# Editing a minibinder against a DUF192 domain-containing protein

The binder covers a surface of the target, a DUF192 domain-containing protein from Comamonadaceae, made of exposed strand edges, a short helix and neighbouring loops rich in aromatic and basic side chains.

Target sequence: MHRIDAQVAADPVQRELGLMYRRYMPKNEGMLFVFERPTIQCFWMRNTVLPLTVAFVAEDGTIVQFADMEPLSNRSHCSRVAVRYVLEMHQGWFAQRGIREGMRIHGGPFDP

Starting binder, 83 residues: DADAEAGGFPREGLDEIFAIVDDESLSDEEKIKKIKERLLKYTKLTPAQAQARAEKIVALAKARRQGESGGLEKYPLEIIPPN

A model of the two together, with the target as the first chain:
């Protein structure tokens, strides 16, 4: 079992700023981006110095895709399918724990 | 971080806004005014909506630089391995 302390970014400004300007984040802290409905989501590392991995997450909590993003890069990383959630963690966090596509996230909005 | 271009906001507009956010020579009030002008230029927001959004951008960026989370709530999540 892998526990995450997720900050929730649910409005457009919170989602655009994300983890910009953060210089420290606890090992198991991350940010969960919540969108009003599933769409293709694109993520980047503008003004973001922490190396991050994003998980693109379906409505039922299933991880459908990962992307490793380089600090300070404006390159967009977009989901292959419509997703409602995106979870940012420290880069390598998922891989180090053997977390793969198809695994499910529980808690928060995933336990309605 | 969410790429606002997917929502129709051009990258050059975002570049201008974050250049203002990053300008240490500007006070918070000056940043808000300049960011509002860019929001009005690149979006269909009303002046009141643009003002509110500019204020939020400046406040959240400032809180993040000071090591603050910006007041976002935390929720516990879990990933359970299949075995």
């Amino acid at each position: 079992m892998h526990r995450i302390d997720a900050q929730v970014a649910a409005d457009p400004v919170q989602r655009e700023l994300g983890l910009m300007y953060r210089r420290y984040m606890p090992k198991n802290e991350g940010m969960l981006f919540v969108f009003e409905r599933p769409t293709i989501q694109c993520f980047w590392m503008r003004n973001t110095v922490l190396p991050l991995t994003v998980a693109f997450v379906a409505e039922d909590g299933t991880i459908v895709q990962f992307a490793d993003m380089e600090p300070l890069s404006n390159r967009s990383h977009c989901s292959r399918v419509a997703v409602r959630y995106v979870l940012e963690m420290h880069q390598g966090w998922f891989a180090q724990r053997g977390i793969r596509e198809g695994m499910r996230i529980h808690g928060g909005p995933f336990d309605p | 971080d969410a790429d606002a271009e997917a929502g129709g906001f051009p990258r050059e507009g975002l570049d201008e806004i974050f250049a203002i956010v990053d300008d240490e020579s500007l006070s918070d009030e000056e940043k808000i005014k300049k960011i509002k002008e860019r929001l009005l230029k690149y979006t269909k927001l009303t002046p009141a909506q643009a003002q509110a959004r500019a204020e939020k951008i400046v406040a959240l960026a400032k809180a993040r630089r000071q090591g603050e989370s910006g007041g976002l709530e935390k929720y516990p999540l879990e990933i359970i391995p299949p075995n």

The binder's N-terminus lies along the loop containing target W44. Its helices 1 and 3 meet the region around target L17 and Y21, and its C-terminal strand runs beside target residues 2 to 8.

Every structure and binding outcome described here is computed, not measured. Each step edits the parent sequence, meaning the best design so far, and is compared with it.

## Step 1: E73→V

E73→V, in the loop before the binder's strand, is predicted to be neutral. Both residues make a backbone hydrogen bond with target V8, a contact that needs no particular side chain. The parent sequence stays.

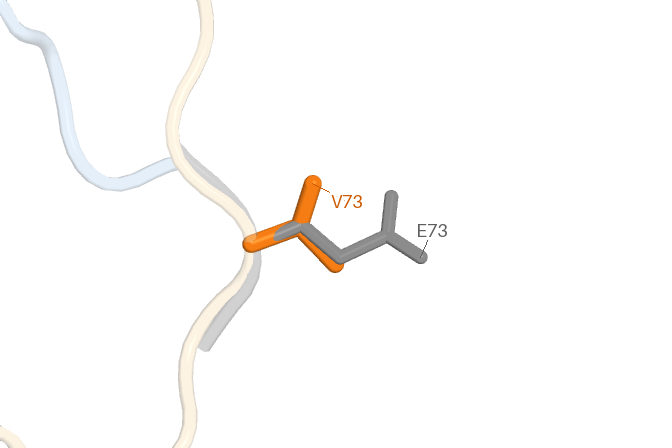
E73→V is shown with the old side chain gray and the new one orange; target residues, blue in these close-ups, are too distant to appear here. These views use one predicted model apiece and draw its polar contacts as dashes; the discussion ignores those that don't recur across predictions.

## Step 2: L14→Q

In helix 1, L14→Q leaves predicted binding about the same. Leucine only grazes target W44 and R46, whereas glutamine rests against W44. This and a few new contacts elsewhere bring no clear advantage, so the edit is dropped.

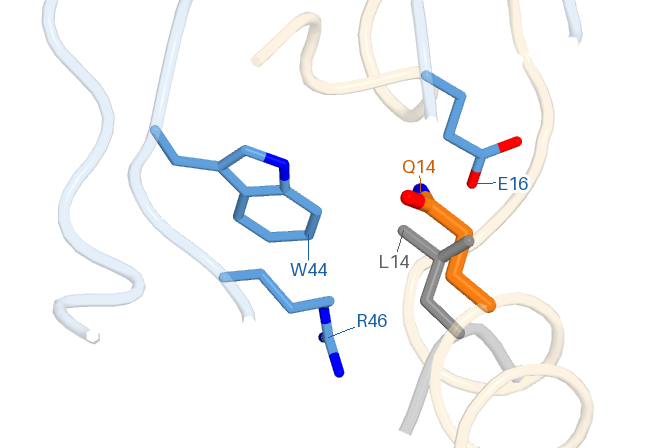
L14→Q is shown with target E16, W44 and R46.

## Step 3: D3→M

D3→M, in the N-terminal loop, is predicted to be neutral and is not kept. Methionine preserves the backbone hydrogen bond to target C42, gives up the hydrogen bond to target S76, and adds packing against target F43 and S76. The polar loss and nonpolar gain may cancel.

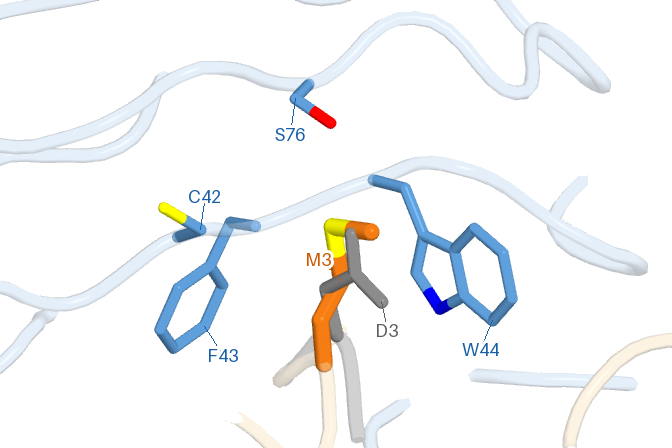
D3→M is shown with target C42, F43, W44 and S76.

## Step 4: D1→G and R65→A

Together, D1→G at the N-terminus and R65→A in helix 3 have little predicted effect. Glycine loses aspartate's hydrogen bonds to target L19, T48 and E88 but keeps the backbone bond to target W44. Alanine scarcely reaches target Y21, where arginine rested. Removing a negative charge near target E88 might offset these losses. Neither edit is kept.

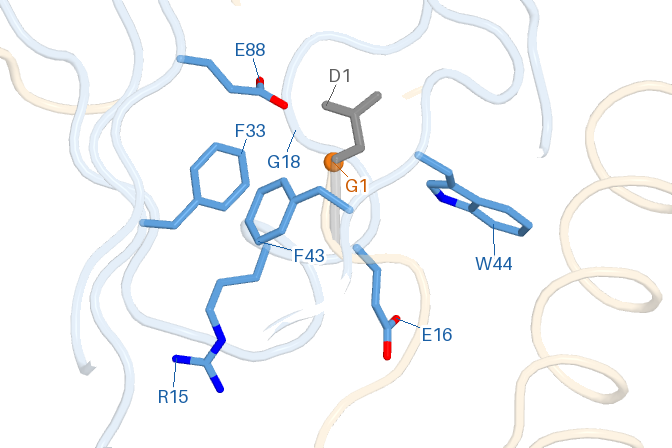
D1→G is shown with target residues including G18, W44 and E88.

## Step 5: D22→M and R64→L

Combining D22→M in helix 1 with R64→L in helix 3 is predicted to weaken binding. In the parent sequence, D22 hydrogen-bonds to target Y21, and R64 to the backbone of target G18. Nonpolar replacements are poorly suited to those roles, but the variant cannot be placed reliably on the target, and the loss cannot be assigned to either edit. Both are dropped.

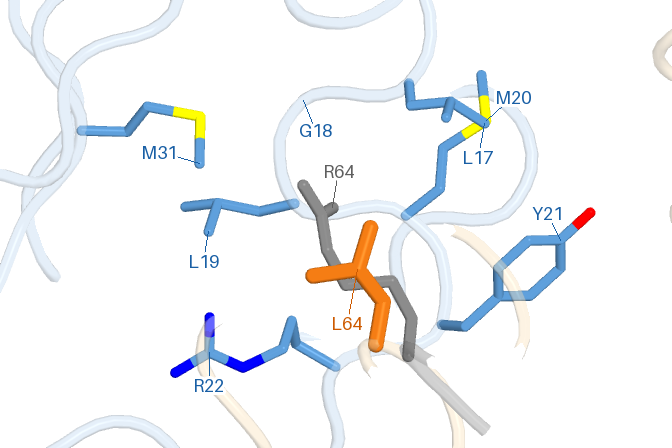
R64→L is shown with target residues including G18, Y21 and R22.

## Step 6: D1→L and E78→V

The prediction for D1→L with the strand edit E78→V is neutral. Leucine trades the hydrogen bonds to target L19 and T48 for broader packing, including against target L17, M20 and W44. Valine, like glutamate, touches target M1 and pairs with the backbone of target H106. The parent sequence is unchanged.

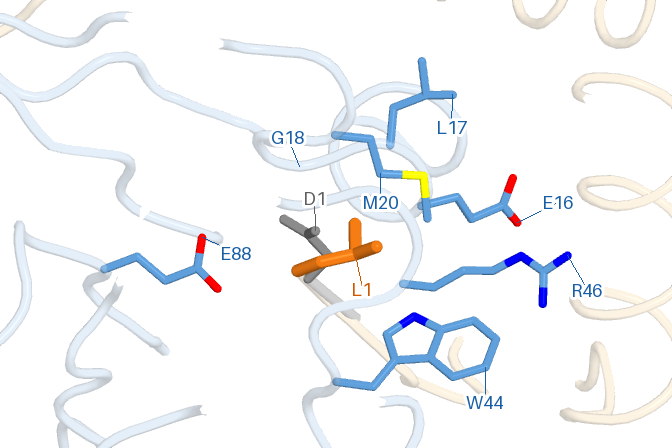
D1→L is shown with target residues including L17, M20 and W44.

## Step 7: R64→Y

R64→Y, in helix 3, is predicted to strengthen binding. Arginine's hydrogen bond to the backbone of target G18 disappears, while tyrosine lies against target L17 and R22 and hydrogen-bonds to the latter. An uncharged ring with a hydroxyl plausibly suits this mixed nonpolar and basic patch better than another positive charge does. The edit enters the parent sequence.

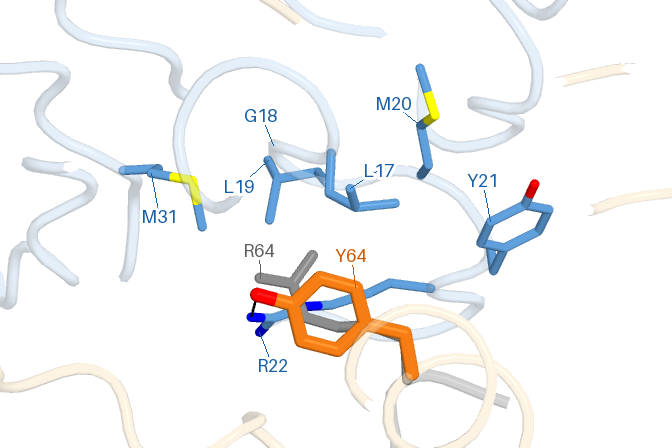
R64→Y is shown with target residues including L17, G18 and R22.

## Step 8: D1→N

At the N-terminus, D1→N is predicted to be neutral. Asparagine retains aspartate's packing and hydrogen bonds, adds a bond to the backbone of target R46, and removes the like charge near target E88. These contacts look favorable and do not explain the unchanged result. The edit is not adopted at this step.

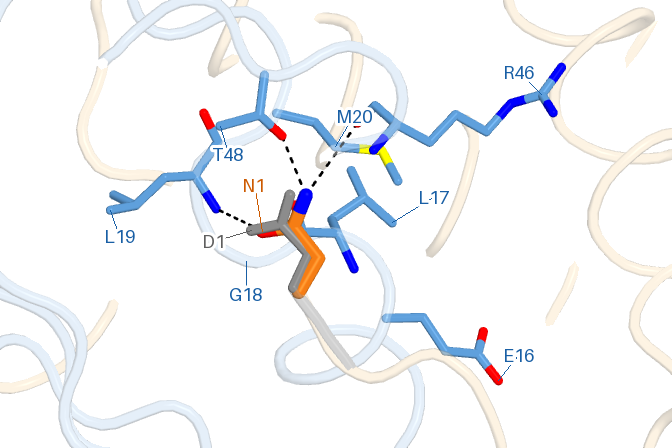
D1→N is shown with target residues including L19, R46 and T48.

## Step 9: E73→D

Shortening a loop side chain with E73→D makes no appreciable difference to predicted binding. The backbone hydrogen bond to target V8 persists, as it does with valine, suggesting that this position works through its main chain. The binder keeps E73.

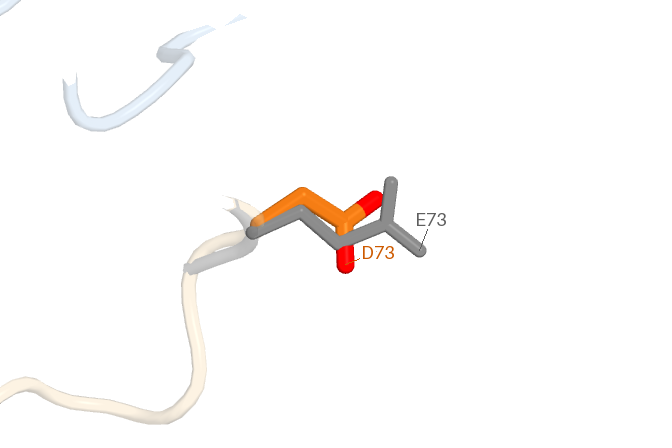
E73→D is shown with no target residue near enough to draw.

## Step 10: A61→K and L72→V

A61→K in helix 3, paired with L72→V in the following loop, is predicted to be deleterious. Lysine touches target Y21 as alanine does. The shorter valine still meets target Q7 and V8 but no longer reaches target Q14 and M31. Elsewhere, binder R11 loses contact with target W44 and N74. Reduced packing may contribute, though neither edit is tested alone. Both are discarded.

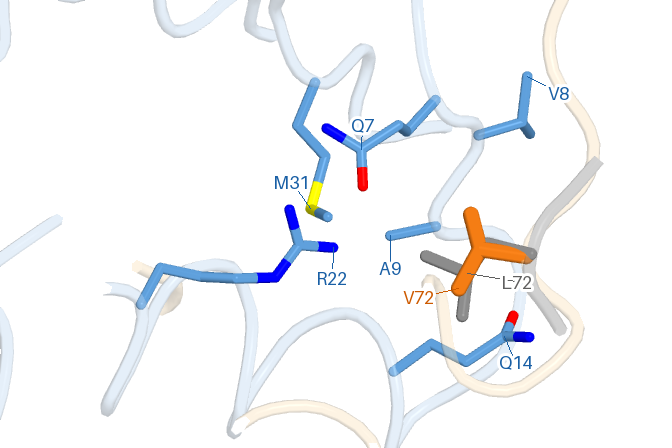
L72→V is shown with target residues including Q7, V8, Q14 and M31.

## Step 11: Y64→E

Y64→E, in helix 3, is predicted to weaken binding. The binder shifts, and glutamate leaves target L17 and hydrogen-bonds to the backbone of target R23 and Y24. Binder D1 also loses its contacts with target L17, G18 and L19. A charge opposite to that of target R22 seems a poor substitute for the ring's packing, so tyrosine stays.

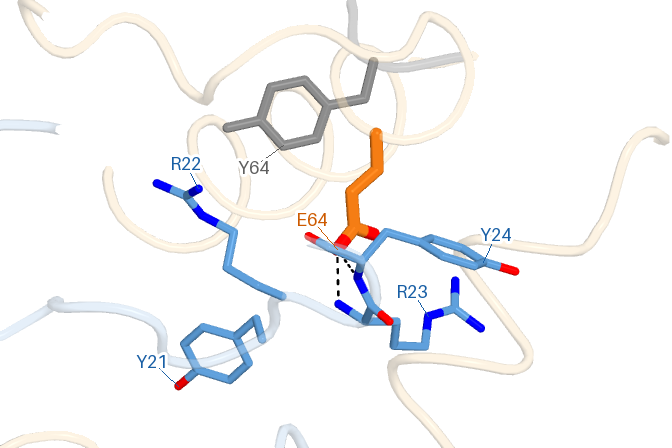
Y64→E is shown with target Y21, R22, R23 and Y24, with the old binder superimposed on the new pose.

## Step 12: I79→F

In the binder's strand, I79→F is predicted to be neutral. Phenylalanine keeps the backbone bond to target H2 and the packing against target I4, I99 and I105, and extends to others, including target L87, W93 and F94. This hydrophobic site appears to accept a larger side chain without rewarding it. Isoleucine remains.

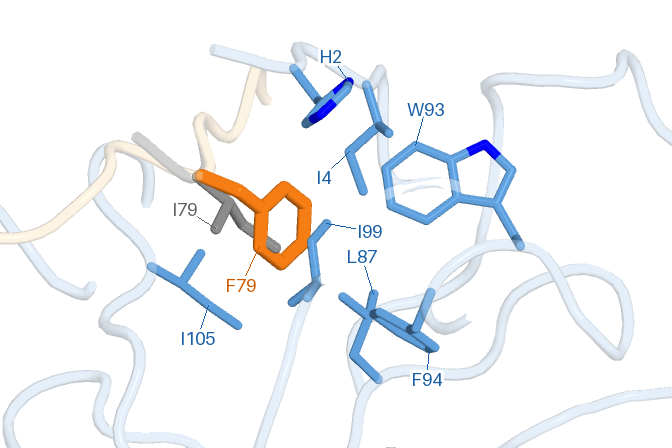
I79→F is shown with target residues including I4, W93, F94 and I105.

## Step 13: D22→Q

D22→Q, in helix 1, is predicted to be strongly deleterious and is rejected. Aspartate hydrogen-bonds to target Y21 and N47 in the parent sequence. Glutamine is longer and uncharged, so it may fit these partners poorly, but the modelled complex is too uncertain to reveal its contacts.

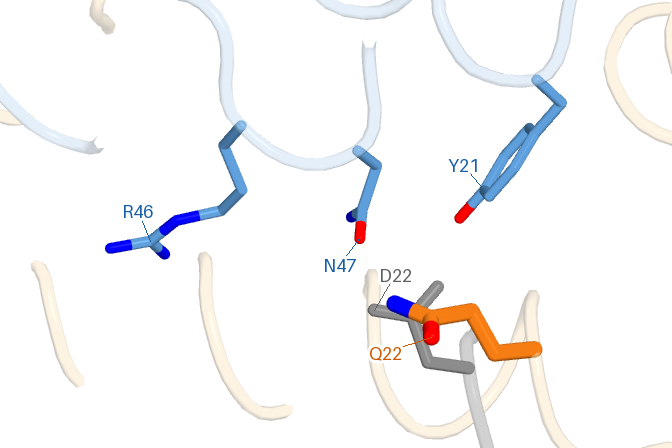
D22→Q is shown with target Y21, R46 and N47.

## Step 14: Y75→I

The strand edit Y75→I is predicted to be beneficial and is carried forward. Both residues pair with the backbone of target A6 and rest on target V8, while binder K74 loses its contact with target A6. The contacts do not explain the gain; one possibility is that β-branched isoleucine favors the strand conformation.

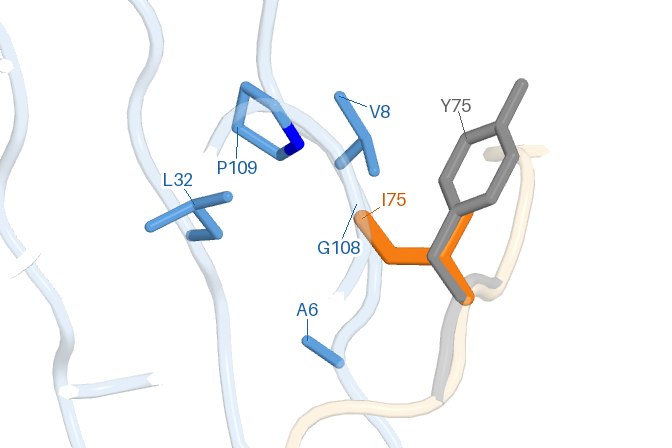
Y75→I is shown with target residues including A6, V8 and L32.

## Step 15: D1→N and F9→L

Made together in the N-terminal loop, D1→N and F9→L are predicted to strengthen binding. Asparagine again adds a hydrogen bond to the backbone of target R46 and removes the charge near target E88. Leucine brushes target E16, whereas phenylalanine has no consistent contact. Binder E5 now touches target F35, though it also approaches the like-charged target E36.

D1→N alone is neutral in step 8, on a different parent sequence, and F9→L is never tested alone, so the credit belongs to the pair. Both are kept.

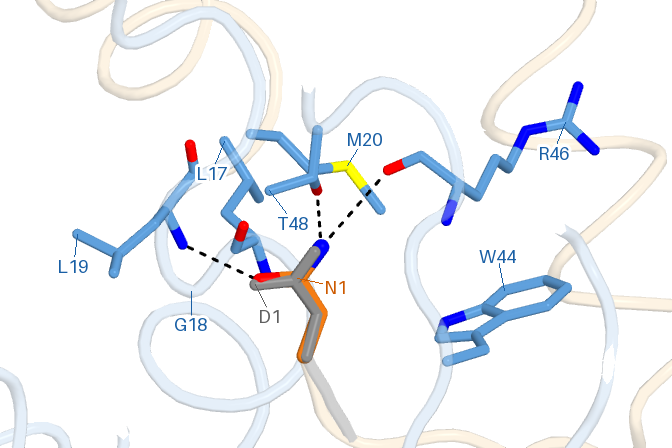
D1→N is shown with target residues including L19, W44, R46 and T48.

## Step 16: D22→S

Back in helix 1, D22→S is predicted to be deleterious. Serine keeps the hydrogen bond to target Y21 but loses the one to target N47. Taken with the glutamine result, this suggests that aspartate's reach and charge suit bridging the two. The binder keeps D22.

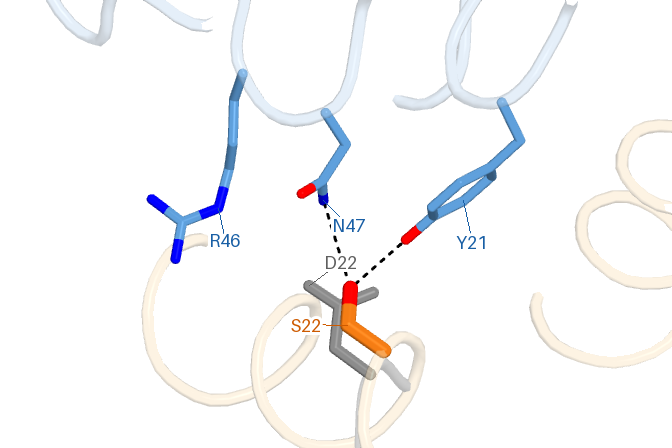
D22→S is shown with target Y21, R46 and N47.

## The best design

The design from step 15 is the best overall. It carries D1→N, F9→L, R64→Y and Y75→I, is predicted to bind far better than the start, and has a confidently modelled interface.

Final sequence: NADAEAGGLPREGLDEIFAIVDDESLSDEEKIKKIKERLLKYTKLTPAQAQARAEKIVALAKAYRQGESGGLEKIPLEIIPPN

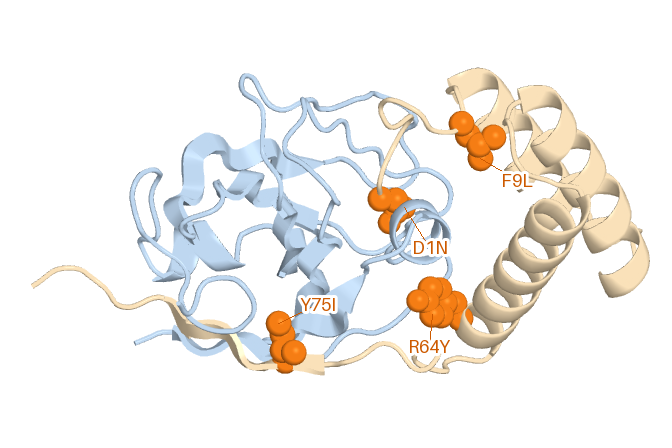
The final complex shows the target in pale blue and the binder in pale orange, with side chains that differ from the start as orange spheres.

## What this target wants from a binder

Around target L17, Y21, R22 and N47, the predictions favor specific side chains: aspartate at binder position 22 for hydrogen bonding, and tyrosine at 64 for ring packing plus a hydrogen bond. Nearby, binder F18 and L60 cover target L17, and binder D15 forms a salt bridge with target R46, though no edit tests them.

Along the target's strands, the models favor backbone pairing supported by nonpolar side chains, with isoleucine preferred to tyrosine at binder position 75 and either isoleucine or phenylalanine at 79. Binder positions 1, 3, 73 and 78 hold backbone hydrogen bonds and tolerate different side chains, while asparagine at 1 is favored in combination with leucine at 9.

The predictions argue against glutamine or serine at binder position 22, glutamate at 64, and the combinations D22→M with R64→L and A61→K with L72→V.